# Design review: a nanobody against the HflD homolog

The target is the bacterial high frequency lysogenization protein HflD homolog.

Target sequence: MNEQLHNRTMAFAGILQAIAQVQYLARHGESDTDELAASLHTILVTDPETPADVYQDKAGLHKGYQLVLNQLGDSSQKDVEITRYLVGILALERKLARSNSGLSMLAERINQVNRQLHHFAITDEQVIANLASIYSDIISNLGPKIQISGNPLCLQRPIVQQKIRALLLAAMRSAVLWRQLGGKRRHLVFARKAILDTAKKSLTL

Starting nanobody, numbered sequentially along the chain: QVQLQESGGGLVQAGGSLRLSCAASGNTSSPNNVGWYRQAPGKEREFVAAIELWIPPQYADSVKGRFTISRDNAKNTVYLQMNSLKPEDTAVYYCASGGYEYWGQGTQVTVSS

This is the structural model for those sequences.
Amino acid sequence: MNEQLHNRTMAFAGILQAIAQVQYLARHGESDTDELAASLHTILVTDPETPADVYQDKAGLHKGYQLVLNQLGDSSQKDVEITRYLVGILALERKLARSNSGLSMLAERINQVNRQLHHFAITDEQVIANLASIYSDIISNLGPKIQISGNPLCLQRPIVQQKIRALLLAAMRSAVLWRQLGGKRRHLVFARKAILDTAKKSLTL
Amino acid sequence: QVQLQESGGGLVQAGGSLRLSCAASGNTSSPNNVGWYRQAPGKEREFVAAIELWIPPQYADSVKGRFTISRDNAKNTVYLQMNSLKPEDTAVYYCASGGYEYWGQGTQVTVSS
Repeated sequence: MNEQLHNRTMAFAGILQAIAQVQYLARHGESDTDELAASLHTILVTDPETPADVYQDKAGLHKGYQLVLNQLGDSSQKDVEITRYLVGILALERKLARSNSGLSMLAERINQVNRQLHHFAITDEQVIANLASIYSDIISNLGPKIQISGNPLCLQRPIVQQKIRALLLAAMRSAVLWRQLGGKRRHLVFARKAILDTAKKSLTL
Repeated sequence: QVQLQESGGGLVQAGGSLRLSCAASGNTSSPNNVGWYRQAPGKEREFVAAIELWIPPQYADSVKGRFTISRDNAKNTVYLQMNSLKPEDTAVYYCASGGYEYWGQGTQVTVSS
């Protein structure tokens, strides 16, 4: 197996894993605690030794890999909303990559969250609120804001808004890794078979 | 102002090891993009290794497998562990950060055959 393609597809699945949760929260106002924790944890891995270090065994990339198959495969029922969120994340990531000040502020704020975890769980409301504020203060100002569609009764709730922003930050984290591993938008159009084959193998394991 | 100070250089025989340190001081906001560069006599400064937020460390091909970059955020210090040193690794080693606006004064590494 091509190791770089494997790791790149894993990072791409990480983006989609976080985005799937954003969509579910926006529509239903609920989240699976283990799935949420797994995606948010990736944000806190600031200095991984390998790409695999970002996605621990408990990270749960299963839904992300399923979305790779659905969105890049021959399915007639592709989710346009997921594509719109993905495009928005990739656009914001390109802006972040060019912002040395943004990267420095991000690193400092994440280190503060890591110290907070000595006393709190990653899914405690104050930790989620802190992660959400990092997205709002640093990421959402880099470019066009990502418009989240869903049930207004869910979207008006502060905890839902905070979880969504924290998950958008997790999507950004995986997008940074995806690009550094050579991920390009053209691969999603012209080189889909290799990505799909890799995702299928990862789902059977 | 951020100040960068390299240390840990010296004379070592081929096959030996050294650990360089890059300590940051000054402003409370530490640069998160830190790189090591080296300059041999008569040559241009060249990239050695870098550590950046959220991605694995990057290495020049000439040092992959022999050098390891790491950081201790509590001490605002970045390390370059250099193993299996070769005479061609002889150079002044510099650390740099902040979009490469901040550079240390350099530390000499000499690898004898």

All structures and effects on binding here are computational predictions, not measurements.

## Trial 1

The binder mutations are Pro56 to Asn in CDR2 and Gly99 to Leu in CDR3. Pro56 rests on the target's Pro48–Pro51 loop, while Gly99 grazes target Asn100. With both introduced, predicted affinity falls sharply. No reliable pose emerges, so either polarity at 56 or bulk at 99 could be responsible.

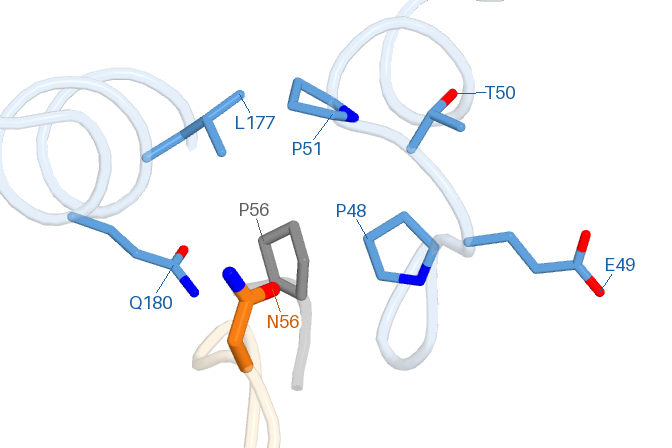
Pro56 to Asn near target Pro48–Pro51, with the old side chain gray, the new one orange and target residues blue. Here and below, any dashes link polar atoms that lie close in one sampled model; the text goes by what most predictions agree on, which may be fewer bonds.

## Trial 2

The starting binder takes Ser29 to His in CDR1, plus Leu53 to Ile and Trp54 to Gln in CDR2. Ser29 skims target Glu108, and Leu53 contacts target Thr46, Leu106, Ala107 and Ile110. Trp54 nestles among target Ile43, Leu106, Ile110, Arg173 and Val176, hydrogen bonding to the Ile43 backbone.

This variant is predicted to be strongly affinity-lowering and cannot be placed with confidence. Losing the large indole ring is a plausible cause, though no mutation is isolated.

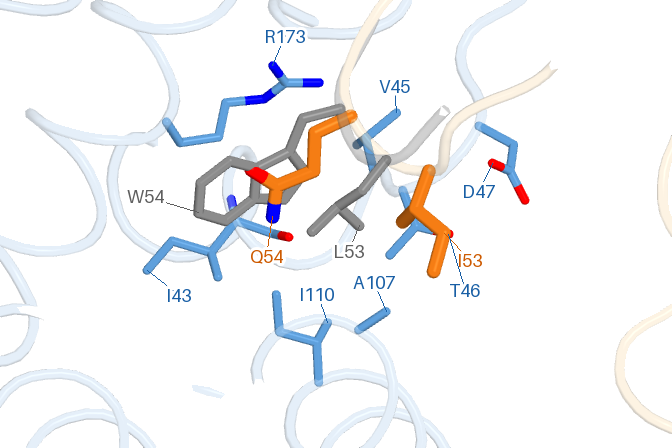
Trp54 to Gln and Leu53 to Ile, overlaid on the earlier pose near target Ile43, Thr46 and Ile110.

## Trial 3

The starting binder takes Pro56 to Ile, changing the residue against the target's Pro48–Pro51 loop. The mutation's predicted effect is to strengthen binding, making this the best design so far.

Ile56 keeps the loop contacts, reaches target Leu177 and Gln180, and forms a backbone hydrogen bond to Gln180. Bridging loop and helix probably helps. Elsewhere, binder Ile51 meets target Asp47, and binder Asn73 meets target Asn111.

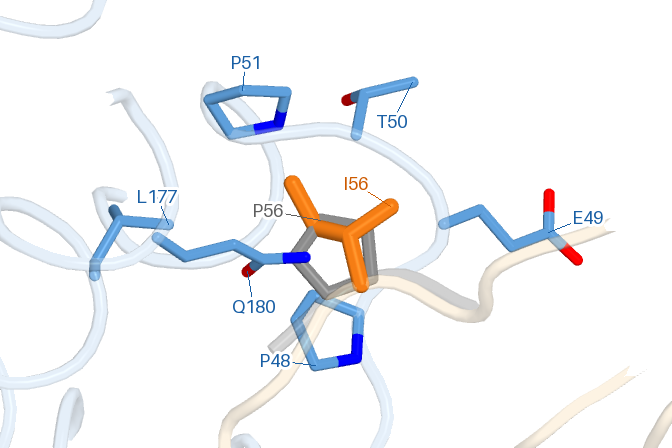
Pro56 to Ile with target Pro48–Pro51, Leu177 and Gln180.

## Trial 4

Ile55 to Val and Ile56 to Pro alter neighbouring CDR2 residues. Ile55 touches target Val176 and Gln180, while Ile56 spans loop and helix. With these introduced, predicted affinity holds about steady, and both isoleucines stay.

Pro56 reaches only the loop, and binder Ile51, Leu53 and Trp54 lose some packing. Val55 picks up target Leu177, which may compensate.

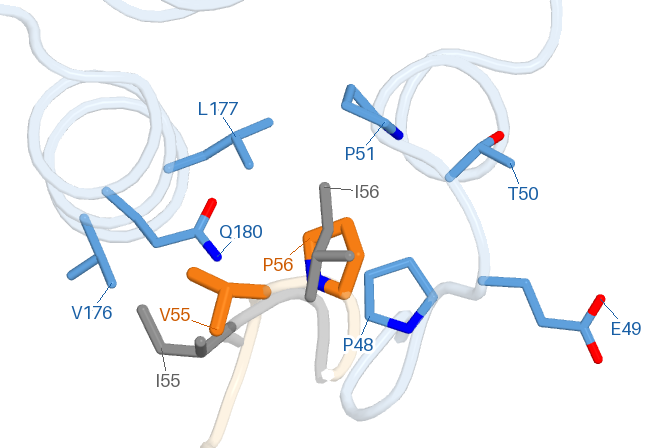
Ile56 to Pro and Ile55 to Val with target Pro48–Pro51, Val176, Leu177 and Gln180.

## Trial 5

Ser29 to Gly removes a CDR1 side chain that only brushes target Ser104. The variant is predicted to be affinity-preserving and is not carried forward. Gly29 lightly touches target Glu108, suggesting a peripheral position.

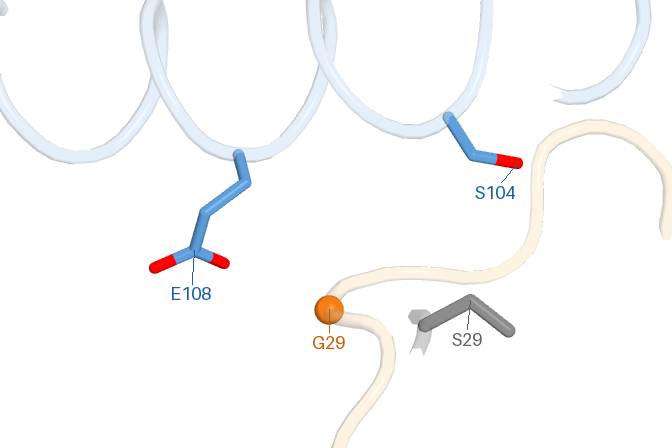
Ser29 to Gly with target Ser104 and Glu108.

## Trial 6

The binder takes Asn33 to Leu and Trp54 to Leu. Asn33, in CDR1, has no persistent target contact, while Trp54 occupies the largely hydrophobic site between target helices. The pair's predicted effect is to weaken binding greatly.

No dependable pose results. Leucine is hydrophobic but lacks tryptophan's size and side-chain hydrogen bond donor, which may explain the loss. Leu33 could also contribute.

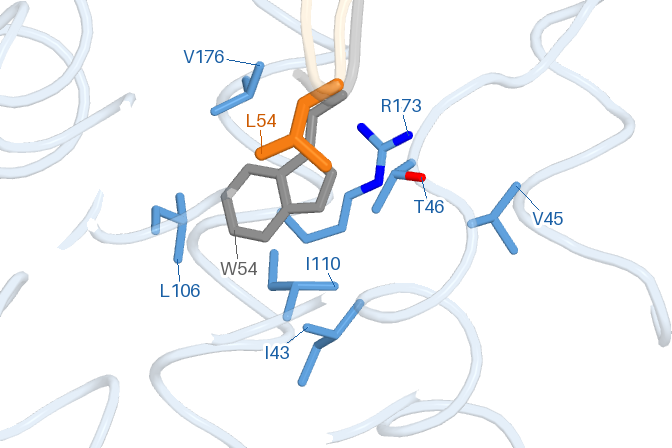
Trp54 to Leu with target Ile43, Leu106, Ile110, Arg173 and Val176.

## Trial 7

Asn32 to Tyr enlarges a CDR1 residue lying against target Leu103. With it introduced, computed affinity is essentially unchanged, so Asn32 stays.

Tyr32 hydrogen bonds to target Thr46 and Asp47 and touches Ala107. However, binder Leu53 loses target Ile110, and binder Asn73 loses target Asn111. The gains and losses appear to cancel.

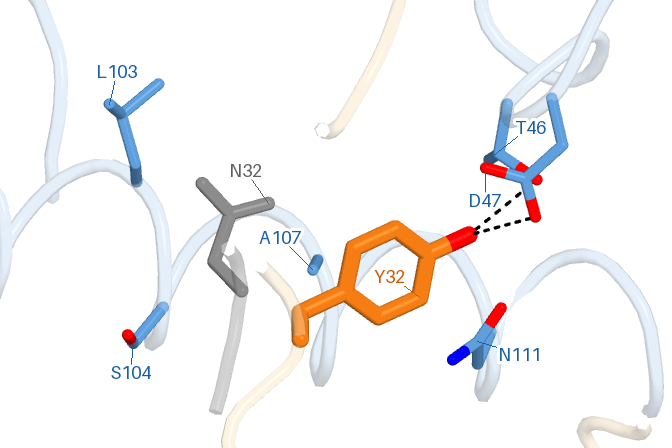
Asn32 to Tyr with target Thr46, Asp47, Leu103 and Ala107.

## Trial 8

Leu53 to Met changes the binder residue covering target Thr46, Leu106, Ala107 and Ile110. This variant is modelled as affinity-preserving, and Leu53 is retained. Methionine covers the same residues, suggesting that this patch accepts another nonpolar side chain of similar size.

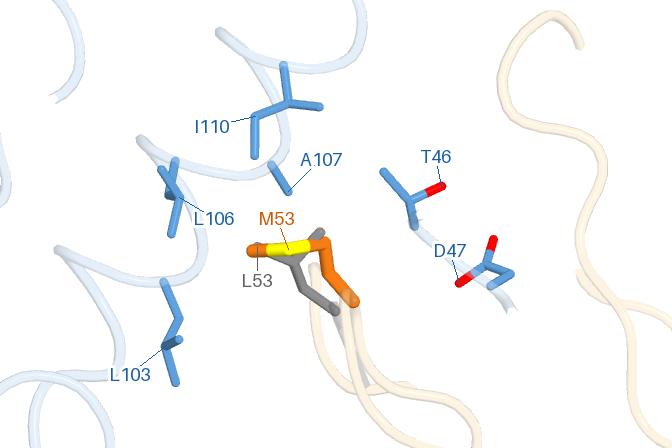
Leu53 to Met with target Thr46, Leu106, Ala107 and Ile110.

## Trial 9

CDR2 takes Ile55 to Gln, Ile56 to Val and Pro57 to Lys. Ile55 contacts target Val176 and Gln180, Ile56 bridges loop and helix, and Pro57 grazes target Pro48. Together they are predicted to strengthen binding, and all three enter the best design so far.

Lys57 forms a salt bridge with target Glu49 and a backbone-to-backbone hydrogen bond with target Pro48. Gln55 and Val56 pack less extensively, while Trp54 gains packing against target Thr46 and Leu169. Lysine offers a charge suited to this acidic loop and a backbone NH that proline lacks. That may explain the gain, although it is not tested alone.

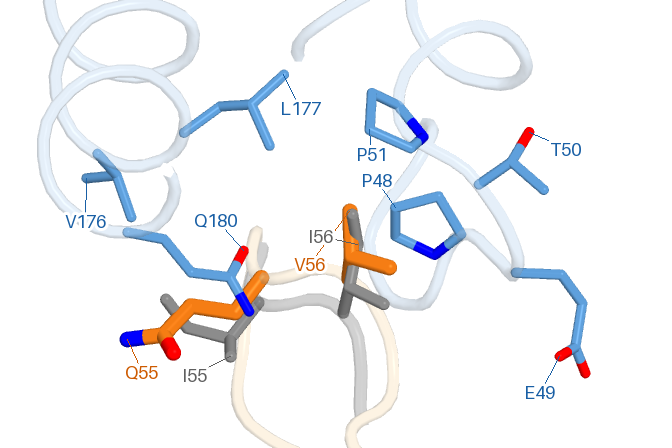
Ile56 to Val and Ile55 to Gln with target Pro48–Pro51, Val176 and Gln180.

## Trial 10

The binder takes Asn32 to Tyr and, in CDR2, Glu52 to Arg. Asn32 now rests on target Leu103 and Ser104, and Glu52 skims target Thr46 and Asp47. With both introduced, predicted affinity drops steeply.

The pose changes: Tyr32 hydrogen bonds to target Thr46 and Arg52 to target Asn100, while Trp54 loses its backbone bond to Thr46. Since Tyr32 alone is neutral in an earlier design, the charge reversal or the combination is the likelier cause.

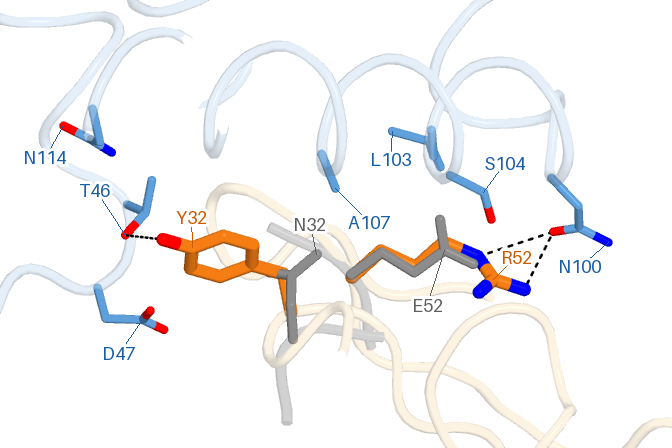
Asn32 to Tyr and Glu52 to Arg near target Thr46, Asn100 and Leu103, with the old binder overlaid on the new pose.

## Trial 11

Ser29 to Gly recurs, this time with binder Ser29 just reaching target Glu108. The variant is computed to be affinity-preserving, and Ser29 stays. Gly29 makes no lasting contact, again suggesting that little depends on this side chain.

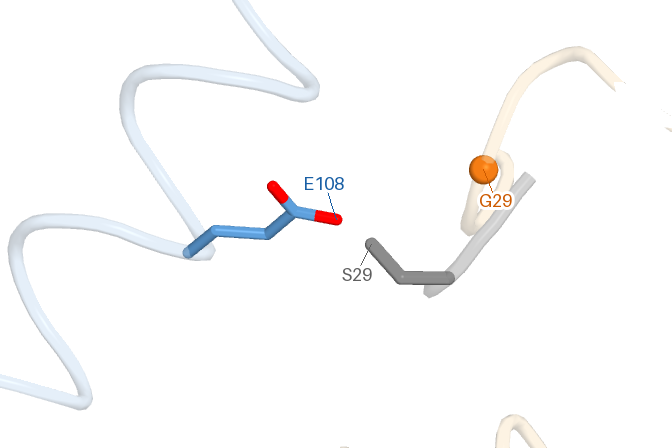
Ser29 to Gly with target Glu108.

## Trial 12

The binder takes Lys57 to Tyr and, in CDR3, Gly98 to Ser. Lys57 engages target Asp47, Pro48 and Glu49, while Gly98 brushes target Asn100. Their expected effect is to weaken binding.

Tyr57 has no stable contact, and Ser98 only grazes target Ser104 and Glu108. The binder shifts, and its Trp54 loses the backbone bond to target Thr46. Losing lysine's hold on the loop is a plausible cause, but Ser98 may share responsibility.

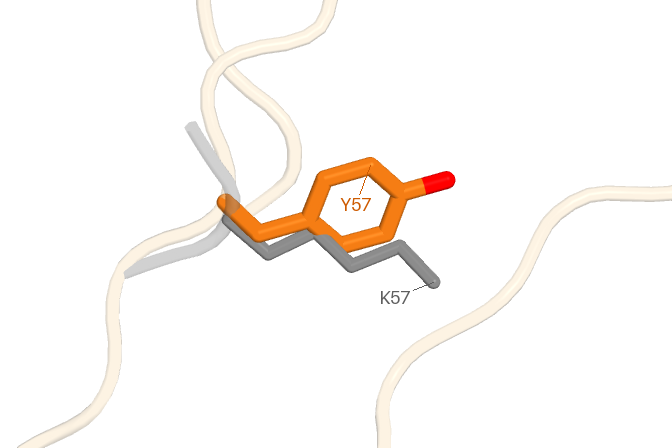
Lys57 to Tyr, with the old binder overlaid on the new pose and no target residue near enough to draw.

## Trial 13

The binder takes Leu53 to Glu and Gly99 to Ser. Leu53 covers the patch around target Leu106 and Ile110, and Gly99 lightly touches target Asn100. With these introduced, modelled affinity falls a long way.

Glu53 keeps target Thr46 and Ala107 but loses Leu106 and Ile110, while Ser99 has no consistent partner. A carboxylate probably suits this patch poorly because it must shed water without gaining a countercharge, though its effect is not isolated.

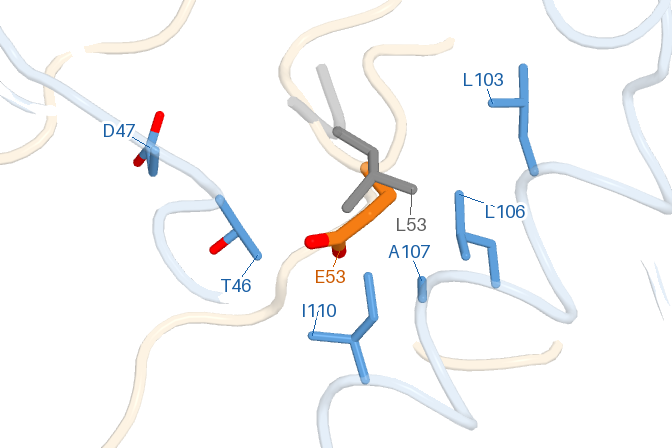
Leu53 to Glu with target Thr46, Leu106, Ala107 and Ile110.

## Trial 14

The binder takes Gln55 to Tyr and, in CDR3, Tyr100 to Arg. Gln55 touches target Gln180, and Tyr100 has no sustained target contact. This variant is predicted to be affinity-enhancing and becomes the best design so far.

Tyr55 lies against target Val176 and Gln180 and hydrogen bonds to Arg179. Binder Val56 gains packing with target Gln180, and binder Tyr59 hydrogen bonds to target Glu49. Arg100 finds no steady partner, so Tyr55's ring and hydroxyl offer the likelier explanation, although the mutations are only tested together.

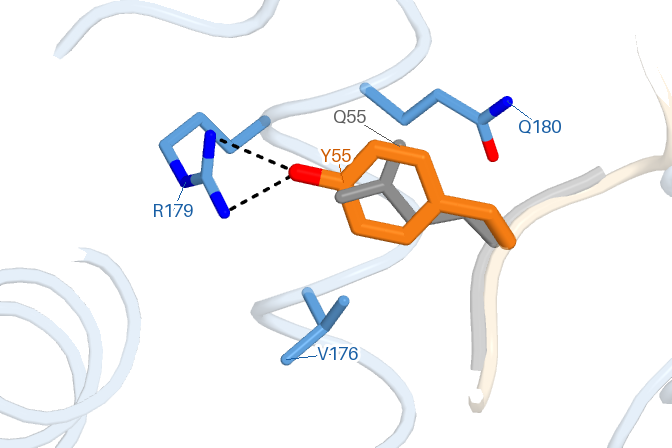
Gln55 to Tyr with target Val176, Arg179 and Gln180.

## Trial 15

Leu53 to Lys and Lys57 to Leu exchange the binder side chains facing the target's Leu106 patch and acidic loop. The exchange is predicted to weaken binding severely.

Lys53 hydrogen bonds to target Asn111 but loses Leu106 and Ile110. Leu57 keeps the backbone bond to target Pro48 but cannot form the salt bridge. Binder Tyr59 and Asn73 also lose their hydrogen bonds. Both new residues appear mismatched to their surroundings, and their effects cannot be separated.

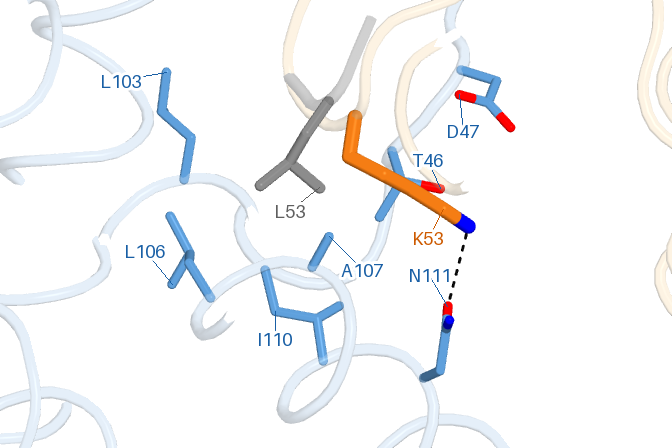
Leu53 to Lys with target Leu106, Ile110 and Asn111.

## Trial 16

Thr28 to Ser trims a CDR1 residue without regular target contact. With it introduced, predicted affinity stays about level, and Thr28 is kept. Ser28 likewise has no stable partner, which probably explains the result.

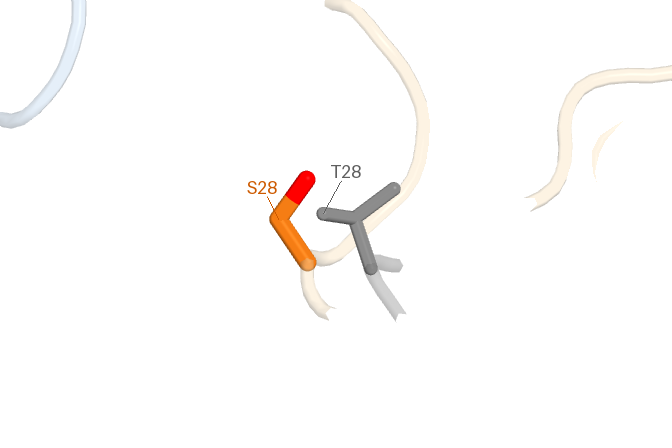
Thr28 to Ser, with no target residue near enough to draw.

## What this target wants from a binder

The best design overall comes from trial 14 and is predicted to bind far better than the start, with a confidently modelled interface. Its net mutations are Ile55 to Tyr, Pro56 to Val, Pro57 to Lys and Tyr100 to Arg.

Final sequence: QVQLQESGGGLVQAGGSLRLSCAASGNTSSPNNVGWYRQAPGKEREFVAAIELWYVKQYADSVKGRFTISRDNAKNTVYLQMNSLKPEDTAVYYCASGGREYWGQGTQVTVSS

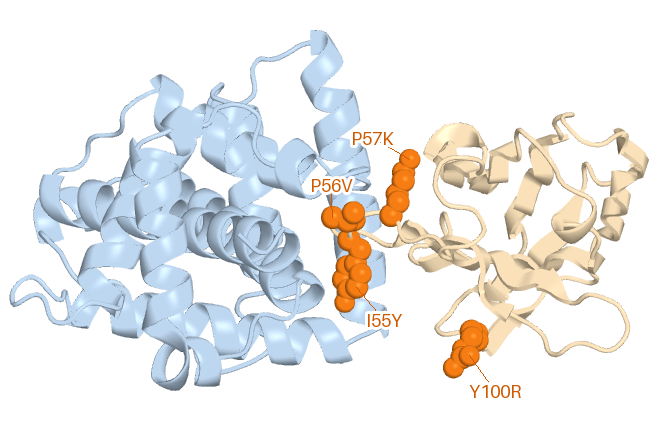
The final complex, with the target pale blue, the binder pale orange and side chains that differ from the start as orange spheres.

The predictions favor an interface carried by CDR2. They favor leucine or methionine at binder position 53, against target Leu106 and Ile110, and tryptophan at 54, between the helices and bonded to the target's Ile43 backbone. Position 55 tolerates variety, with tyrosine reaching target Arg179. The preferred designs have isoleucine or valine at 56, against target Thr50 and Pro51, and lysine at 57, opposite target Glu49. In support, binder Tyr59, Arg71 and Asn73 pair with target Glu49, Asp47 and Asn111, respectively.

The predictions disfavor variants that replace Trp54 or Lys57, put a charge at 53, or carry Arg52 or Asn56, although each warning rests on combined mutations. Small changes at binder positions 28 and 29 offer little, and new contacts elsewhere appear most useful when the CDR2 anchors stay in place.